# A nanobody against a Bosea DUF4326 protein, step by step

The target, a DUF4326 domain-containing protein from Bosea: MSAPIRLQLSRRKGFDLQAVSQATNGLDAINVARPSILGNPFIVGTHGTRAECVRLFLAICDGLVPLTLGDGVFEAARAYPYVVEAQTRRLKGKNLACWCTRPKPGEADLCHAAVLLGWVNNDDVETRRAALLPICEAVR

The starting nanobody: QVQLQESGGGLVQAGGSLRLSCAVSGITFSIYYFYWYRQAPGKQRELVAIILSPNTTYYADSAKGRFTISRDNTKNTVYLQMDNLKPEDTAVYYCNAYMFRESYWGQGTQVTVSS

Numbering runs sequentially along each chain, without an antibody scheme. All structures and changes in binding described here were predicted, not measured.

The nanobody started out across a surface of helices and an adjoining loop. In CDR1, Y33 and Y35 lay against target L64, and I31 against target L133, C136 and E137. CDR2 reached target R55, P66 and T68. In CDR3, F100 sat among target R128, R129, L132 and C136, while Y98, F100 and R101 were hydrogen-bonded to target D62. This design was the first lead.

## 1. S53R/R101W

After S53R/R101W, the predicted affinity for the target was much lower. In CDR2, S53 had rested against target R55, where a second arginine might be repelled. In CDR3, R101 had formed a salt bridge with target E85, which tryptophan cannot do. The variant could not be placed reliably, so either replacement may have been responsible.

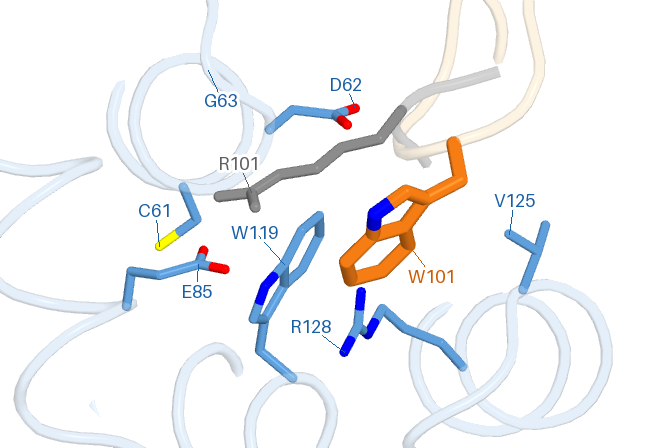
R101W laid onto the earlier design's pose near target D62, E85 and W119, with the old side chain gray, the new one orange and target residues blue. Throughout, dashed lines are the polar contacts of just the one model drawn; some don't hold up in repeat predictions, and the text doesn't count them.

## 2. Y32E/E102G

In the Y32E/E102G variant, modelled recognition of the target was far poorer. Y32 in CDR1 had only grazed target R129, and E102 in CDR3 had leaned on target V125. No trustworthy complex emerged, and those modest contacts hardly explain the loss. Glycine may have loosened CDR3.

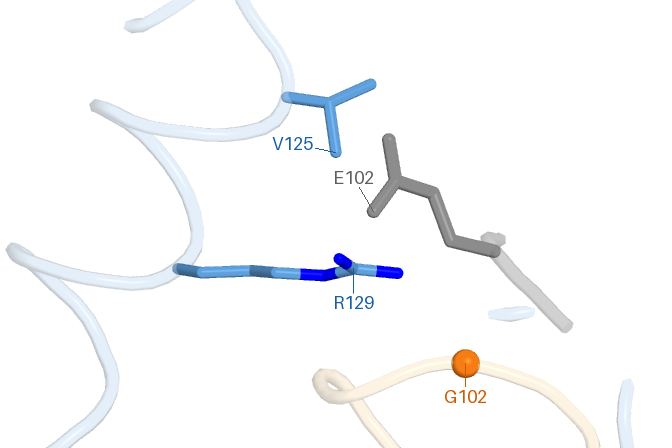
E102G beside target V125 and R129.

## 3. T28D/Y58R

The predicted effect of T28D/Y58R was much stronger binding, and the variant became the current lead. In CDR2, Y58 had lain on target P66 and T68. The arginine instead packed against target L69 and F74 and formed a salt bridge with target D71. Its long aliphatic stem and charged tip suit a greasy patch with an acid at the edge. Binder L52 also gained packing on target L56 and F74, and Y33 a hydrogen bond to the target R55 backbone.

In CDR1, T28 had made no steady contact, and D28 came close to the like-charged target E137. The arginine therefore seems the likelier source of the gain, although the two were not tested separately.

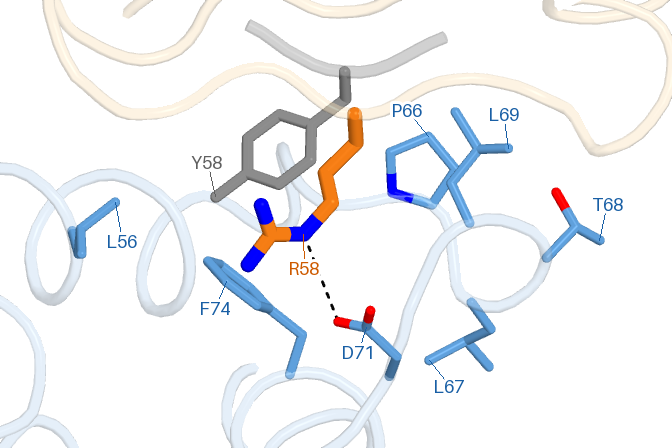
Y58R among target P66, T68, L69, D71 and F74.

## 4. I31W/R101Y

Against the current lead, I31W/R101Y was predicted to lose on binding by a wide margin. I31 in CDR1 had packed on target C136, perhaps with too little room for an indole. Tyrosine at binder position 101 removed a positive charge near target R128, but also the partner for target E85. With no dependable pose, neither explanation could be checked.

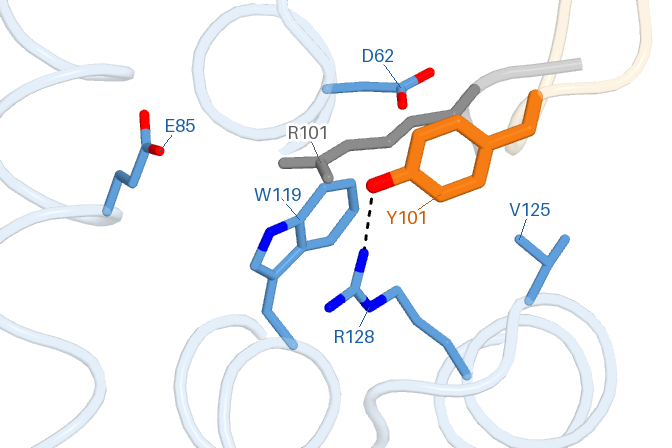
R101Y near target D62, E85, W119 and R128.

## 5. R58F/Y98N

After R58F/Y98N, the computed affinity was lower. The phenylalanine kept contact with target F74 and reached target L56, but gave up target L69 and the D71 salt bridge. In CDR3, N98 still packed on target L64, as the tyrosine had. Binder N55 also lost its hydrogen bond to target E52. The missing polar contacts plausibly outweighed the new ring packing.

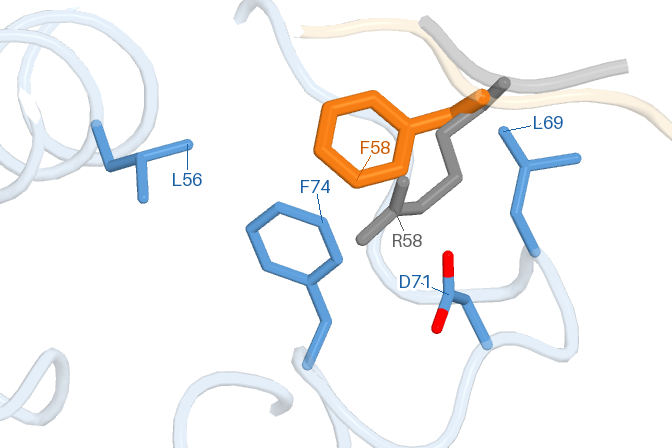
R58F with target L56, L69, D71 and F74.

## 6. R58V/E102Q

In the R58V/E102Q variant, predicted recognition was poorer. The short valine reached target L69 but neither F74 nor D71. Q102 stayed against target V125 but lacked the salt bridge that E102 made with target R129 in the current lead. Each replacement thus removed an ion pair, and both may have cost something.

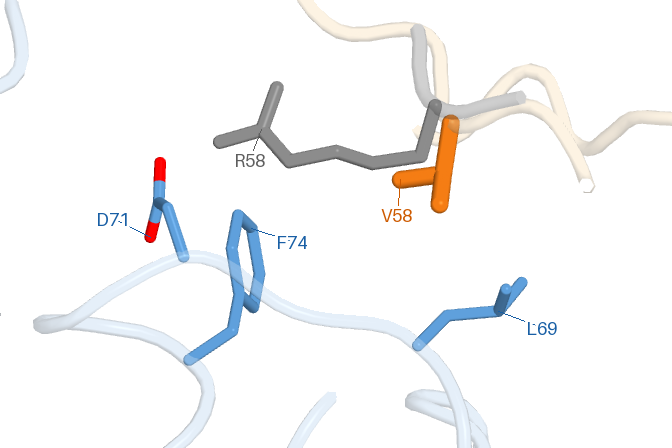
R58V facing target L69, D71 and F74.

## 7. Y59M/Y98S

The expected effect of Y59M/Y98S was stronger binding, and this variant took over as the current lead. In CDR2, methionine only brushed target L69, like the tyrosine before it. S98 largely withdrew from target L64, on which Y98 had packed. Binder R101 also lost its salt bridge to target E85, and E102 its packing on target V125. The contacts do not explain the improvement, but an aromatic ring was evidently dispensable at both positions.

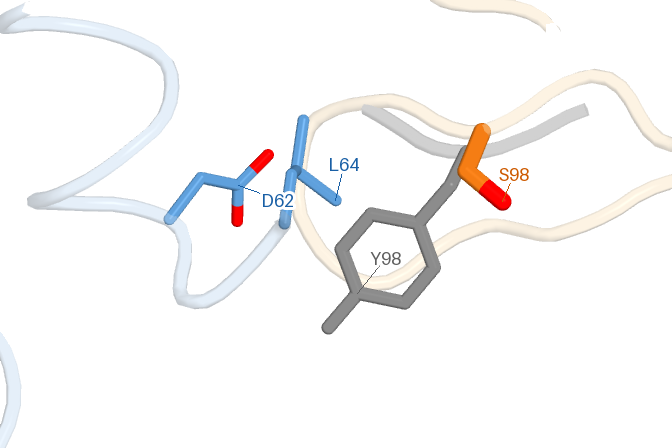
Y98S next to target D62 and L64.

## 8. D28L/R58T

Against the current lead, D28L/R58T was expected to lose on binding. L28 removed the like-charge pairing with target E137 and scarcely touched that residue, while binder Y32 gained a hydrogen bond to target R129. T58, like valine, kept target L69 but lost F74 and D71. The loss at binder position 58 probably outweighed any relief in CDR1.

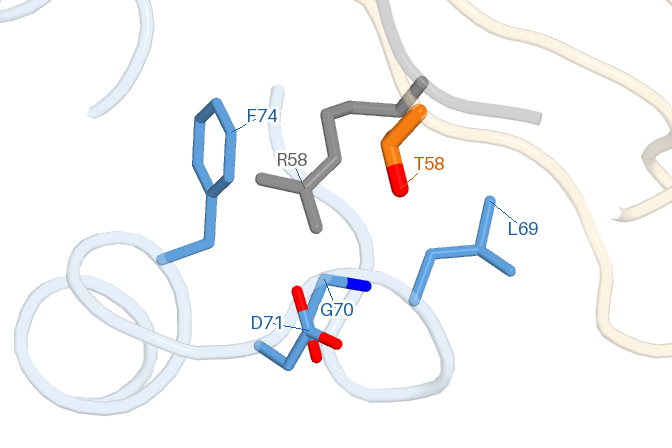
R58T near target L69, D71 and F74.

## 9. Y35R/F100K

After Y35R/F100K, the modelled affinity was much lower, and no convincing pose was found. Y35 had hydrogen-bonded to the target L64 backbone and packed on target P66. F100 had filled a pocket lined by target W119, R128, R129, L132 and C136. Both rings gave way to flexible cations, and a lysine between two target arginines would probably be especially unwelcome.

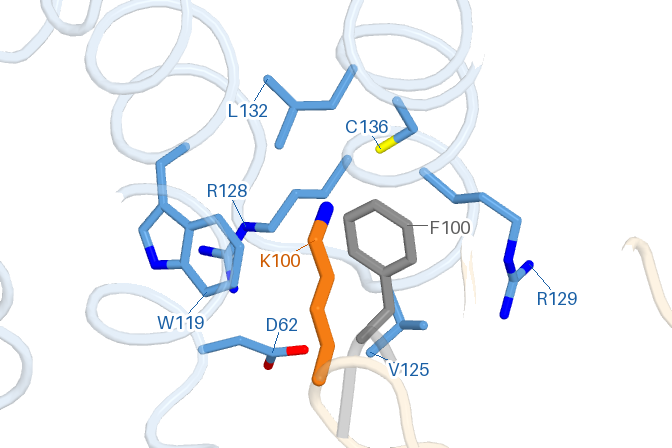
F100K laid onto the earlier design's pose among target W119, R128, R129, L132 and C136.

## 10. N55D/R58Y

In the N55D/R58Y variant, computed recognition was far poorer. In CDR2, N55 had hydrogen-bonded to target E52, and the aspartate instead set one carboxylate beside another. Y58 packed on target L56, L69 and F74 but could not replace the D71 salt bridge. Binder Y33 and Y35 also lost packing on target L64 and P66, respectively. Repulsion may have compounded the loss of the ion pair.

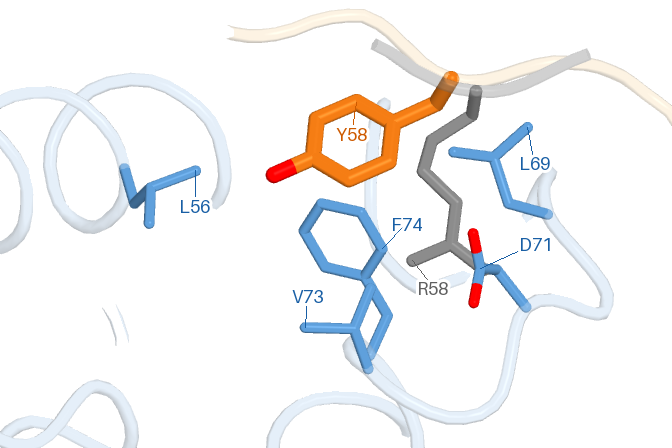
R58Y against target L56, L69, D71 and F74.

## 11. Y33W/F100Y

The predicted effect of Y33W/F100Y was much weaker binding. Y33 had packed on target R55, A59 and L64 and hydrogen-bonded to the R55 backbone. Tryptophan there added bulk, while Y100 added a hydroxyl to the ring in the pocket by target W119 and L132. The complex could not be modelled with confidence, suggesting that at least one of these sites had little room to spare.

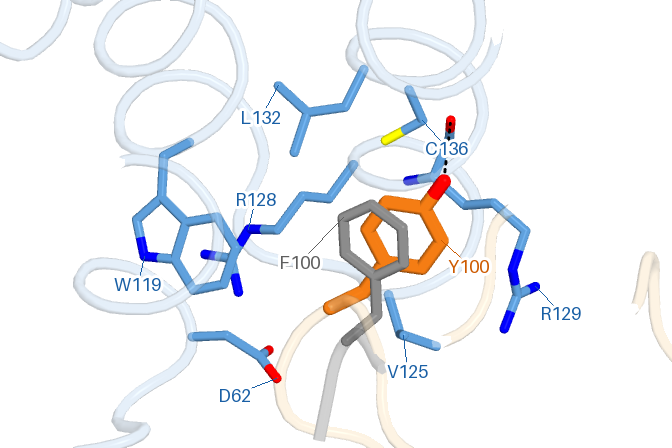
F100Y surrounded by target W119, R128, R129, L132 and C136.

## 12. N55Y/R101L

Against the current lead, N55Y/R101L was predicted to lose heavily on binding. Y55 still touched target E52 but lacked the asparagine's hydrogen bond. L101 removed the positive charge near target R128 and made a backbone hydrogen bond to target D62, which looks favorable. The lost bond to target E52 may have mattered, but the contacts account poorly for so large a drop.

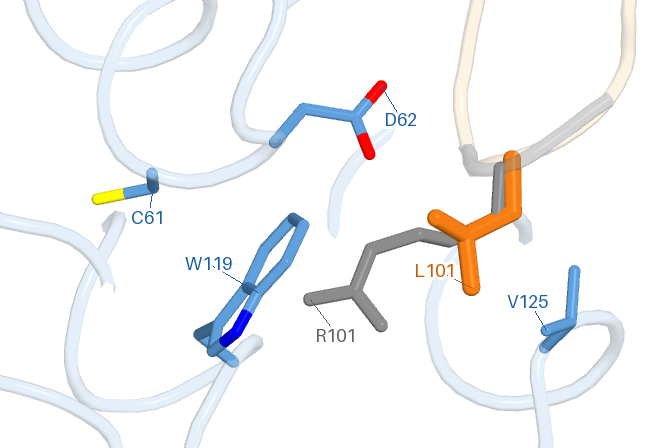
R101L beside target C61, D62, W119 and V125.

## 13. L52R/S98H

After L52R/S98H, the predicted affinity was much lower, with no reliable pose. In CDR2, L52 had nestled against target L56, V65 and F74, its backbone bonded to target R55. Burying a charge in that hydrophobic patch is the more obvious suspect. However, the histidine, which replaced a serine in only slight contact with target L64, cannot be cleared.

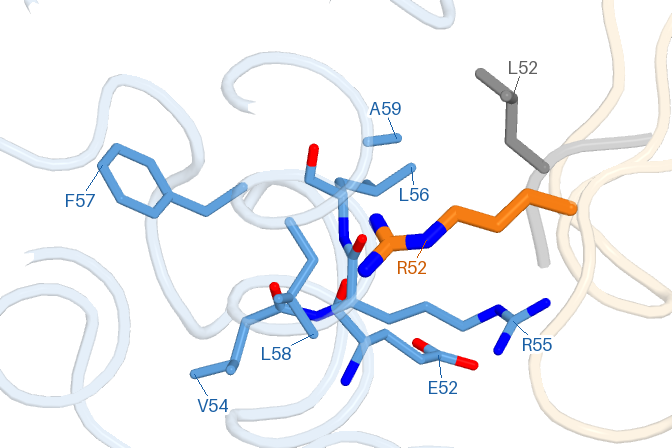
L52R laid onto the earlier design's pose near target E52, R55 and L56.

## 14. S98R/M99L

In the S98R/M99L variant, predicted recognition was better, and it became the current lead. R98 restored packing on target L64. L99 gave up the methionine's contact with target C136 and only skimmed target D62 and R129. The arginine's stem may have covered the target leucine usefully, but tyrosine and asparagine had packed there too, so that contact alone is an incomplete explanation.

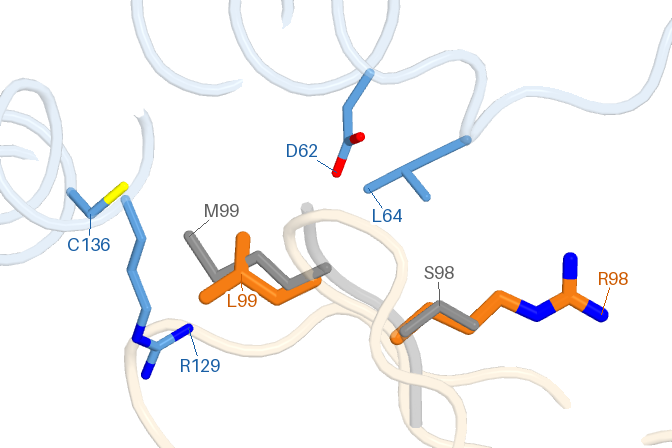
S98R and M99L with target D62, L64, R129 and C136.

## 15. S30R/Y35L

The expected effect of S30R/Y35L was much weaker binding. In CDR1, S30 had touched target R140 and made a backbone hydrogen bond to target R55. R30 lost that bond and brought like charge up against target R140. L35 hardly reached target L64, losing the tyrosine's hydrogen bond there and its packing on target P66. Binder Y32 and Y33 also lost their bonds to target R55, suggesting that CDR1 had shifted as a whole.

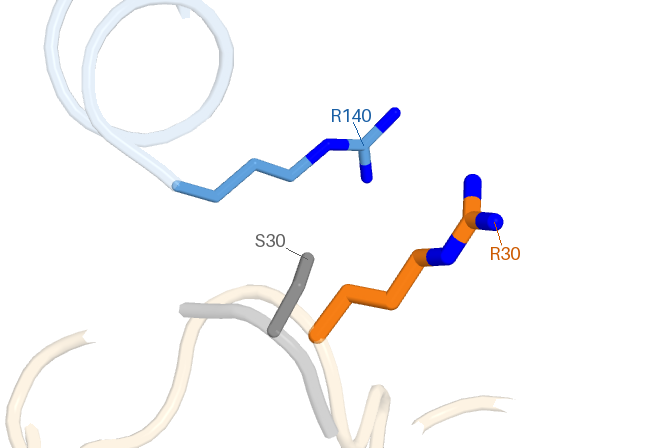
S30R next to target R140.

## 16. R98Y/F100V

Against the current lead, R98Y/F100V lost badly on computed binding. Y98 kept the packing on target L64 and added target D62. V100 retained the backbone bond to target D62 and most of the pocket contacts, but no longer reached target C136, which binder L99 picked up. An underfilled pocket is a reasonable explanation, though the tyrosine may have contributed.

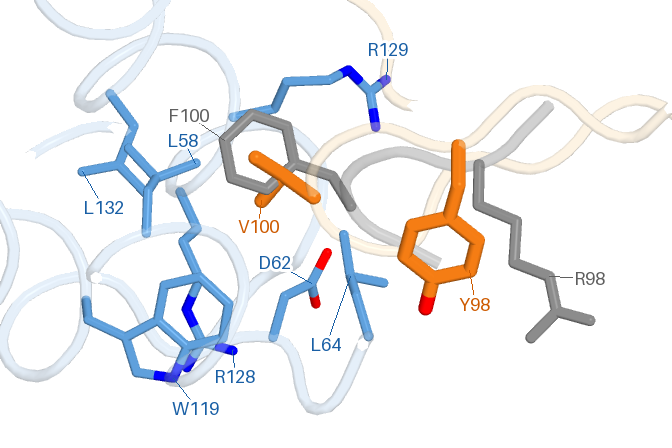
R98Y and F100V among target D62, L64, W119, R129 and L132.

## 17. L99F/F100L

After L99F/F100L, the computed affinity was much lower. F99 packed on target C136, which the leucine had not. L100 kept its contacts with target D62, W119, R129 and L132 but, like valine, lost C136. Binder I31 also lost its packing on target E137. Moving the ring one position along apparently did not make up for taking it out of the pocket.

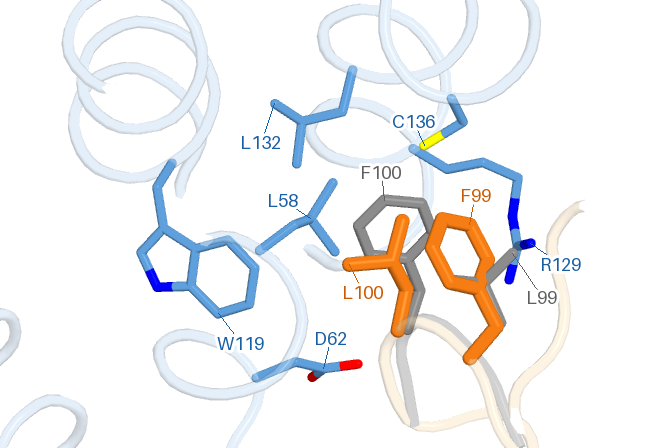
L99F and F100L with target D62, W119, R129, L132 and C136.

## What this target wants from a binder

The best design came from step 14 and carried T28D/Y58R/Y59M/Y98R/M99L relative to the start. Its modelled interface was confident, and it was predicted to bind far better than the starting nanobody.

Its sequence: QVQLQESGGGLVQAGGSLRLSCAVSGIDFSIYYFYWYRQAPGKQRELVAIILSPNTTRMADSAKGRFTISRDNTKNTVYLQMDNLKPEDTAVYYCNARLFRESYWGQGTQVTVSS

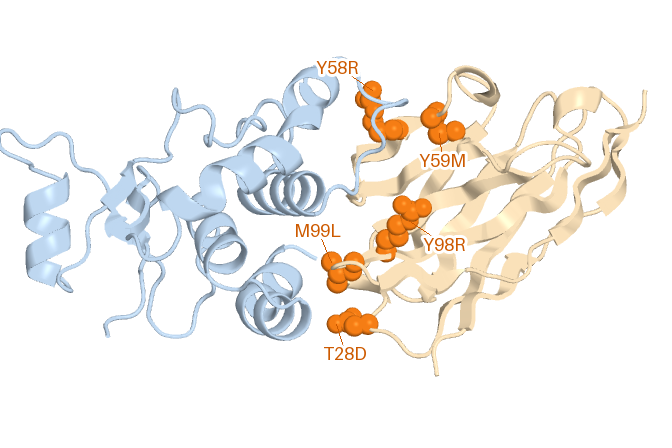
The final complex, with the target pale blue, the binder pale orange and side chains that differ from the start as orange spheres.

Replacements always came in pairs, so preferences at single positions are inferences. The predictions favor arginine at binder position 58, lying across target L69 and F74 and pairing with D71. Neither aromatic nor short side chains matched it. They also favor phenylalanine at binder position 100, in the pocket formed by target W119, R129, L132 and C136. Variants with lysine, tyrosine, valine or leucine there all fared far worse.

Between these anchors, the models favor a hydrophobic binder L52 against target L56, V65 and F74, and a neutral hydrogen-bonding N55 facing target E52. Binder Y33 and Y35 supply both packing and bonds to the target backbone at R55 and L64. The predictions also favor keeping binder R101 and E102, although the case for R101 is not clear from its contacts. Binder positions 59, 98 and 99 allowed change, with methionine, arginine and leucine the best combination seen.

The predictions argue against acids facing target E52, cations beside target R55 or R140, charges in the hydrophobic pockets, and tryptophan at binder positions 31, 33 or 101.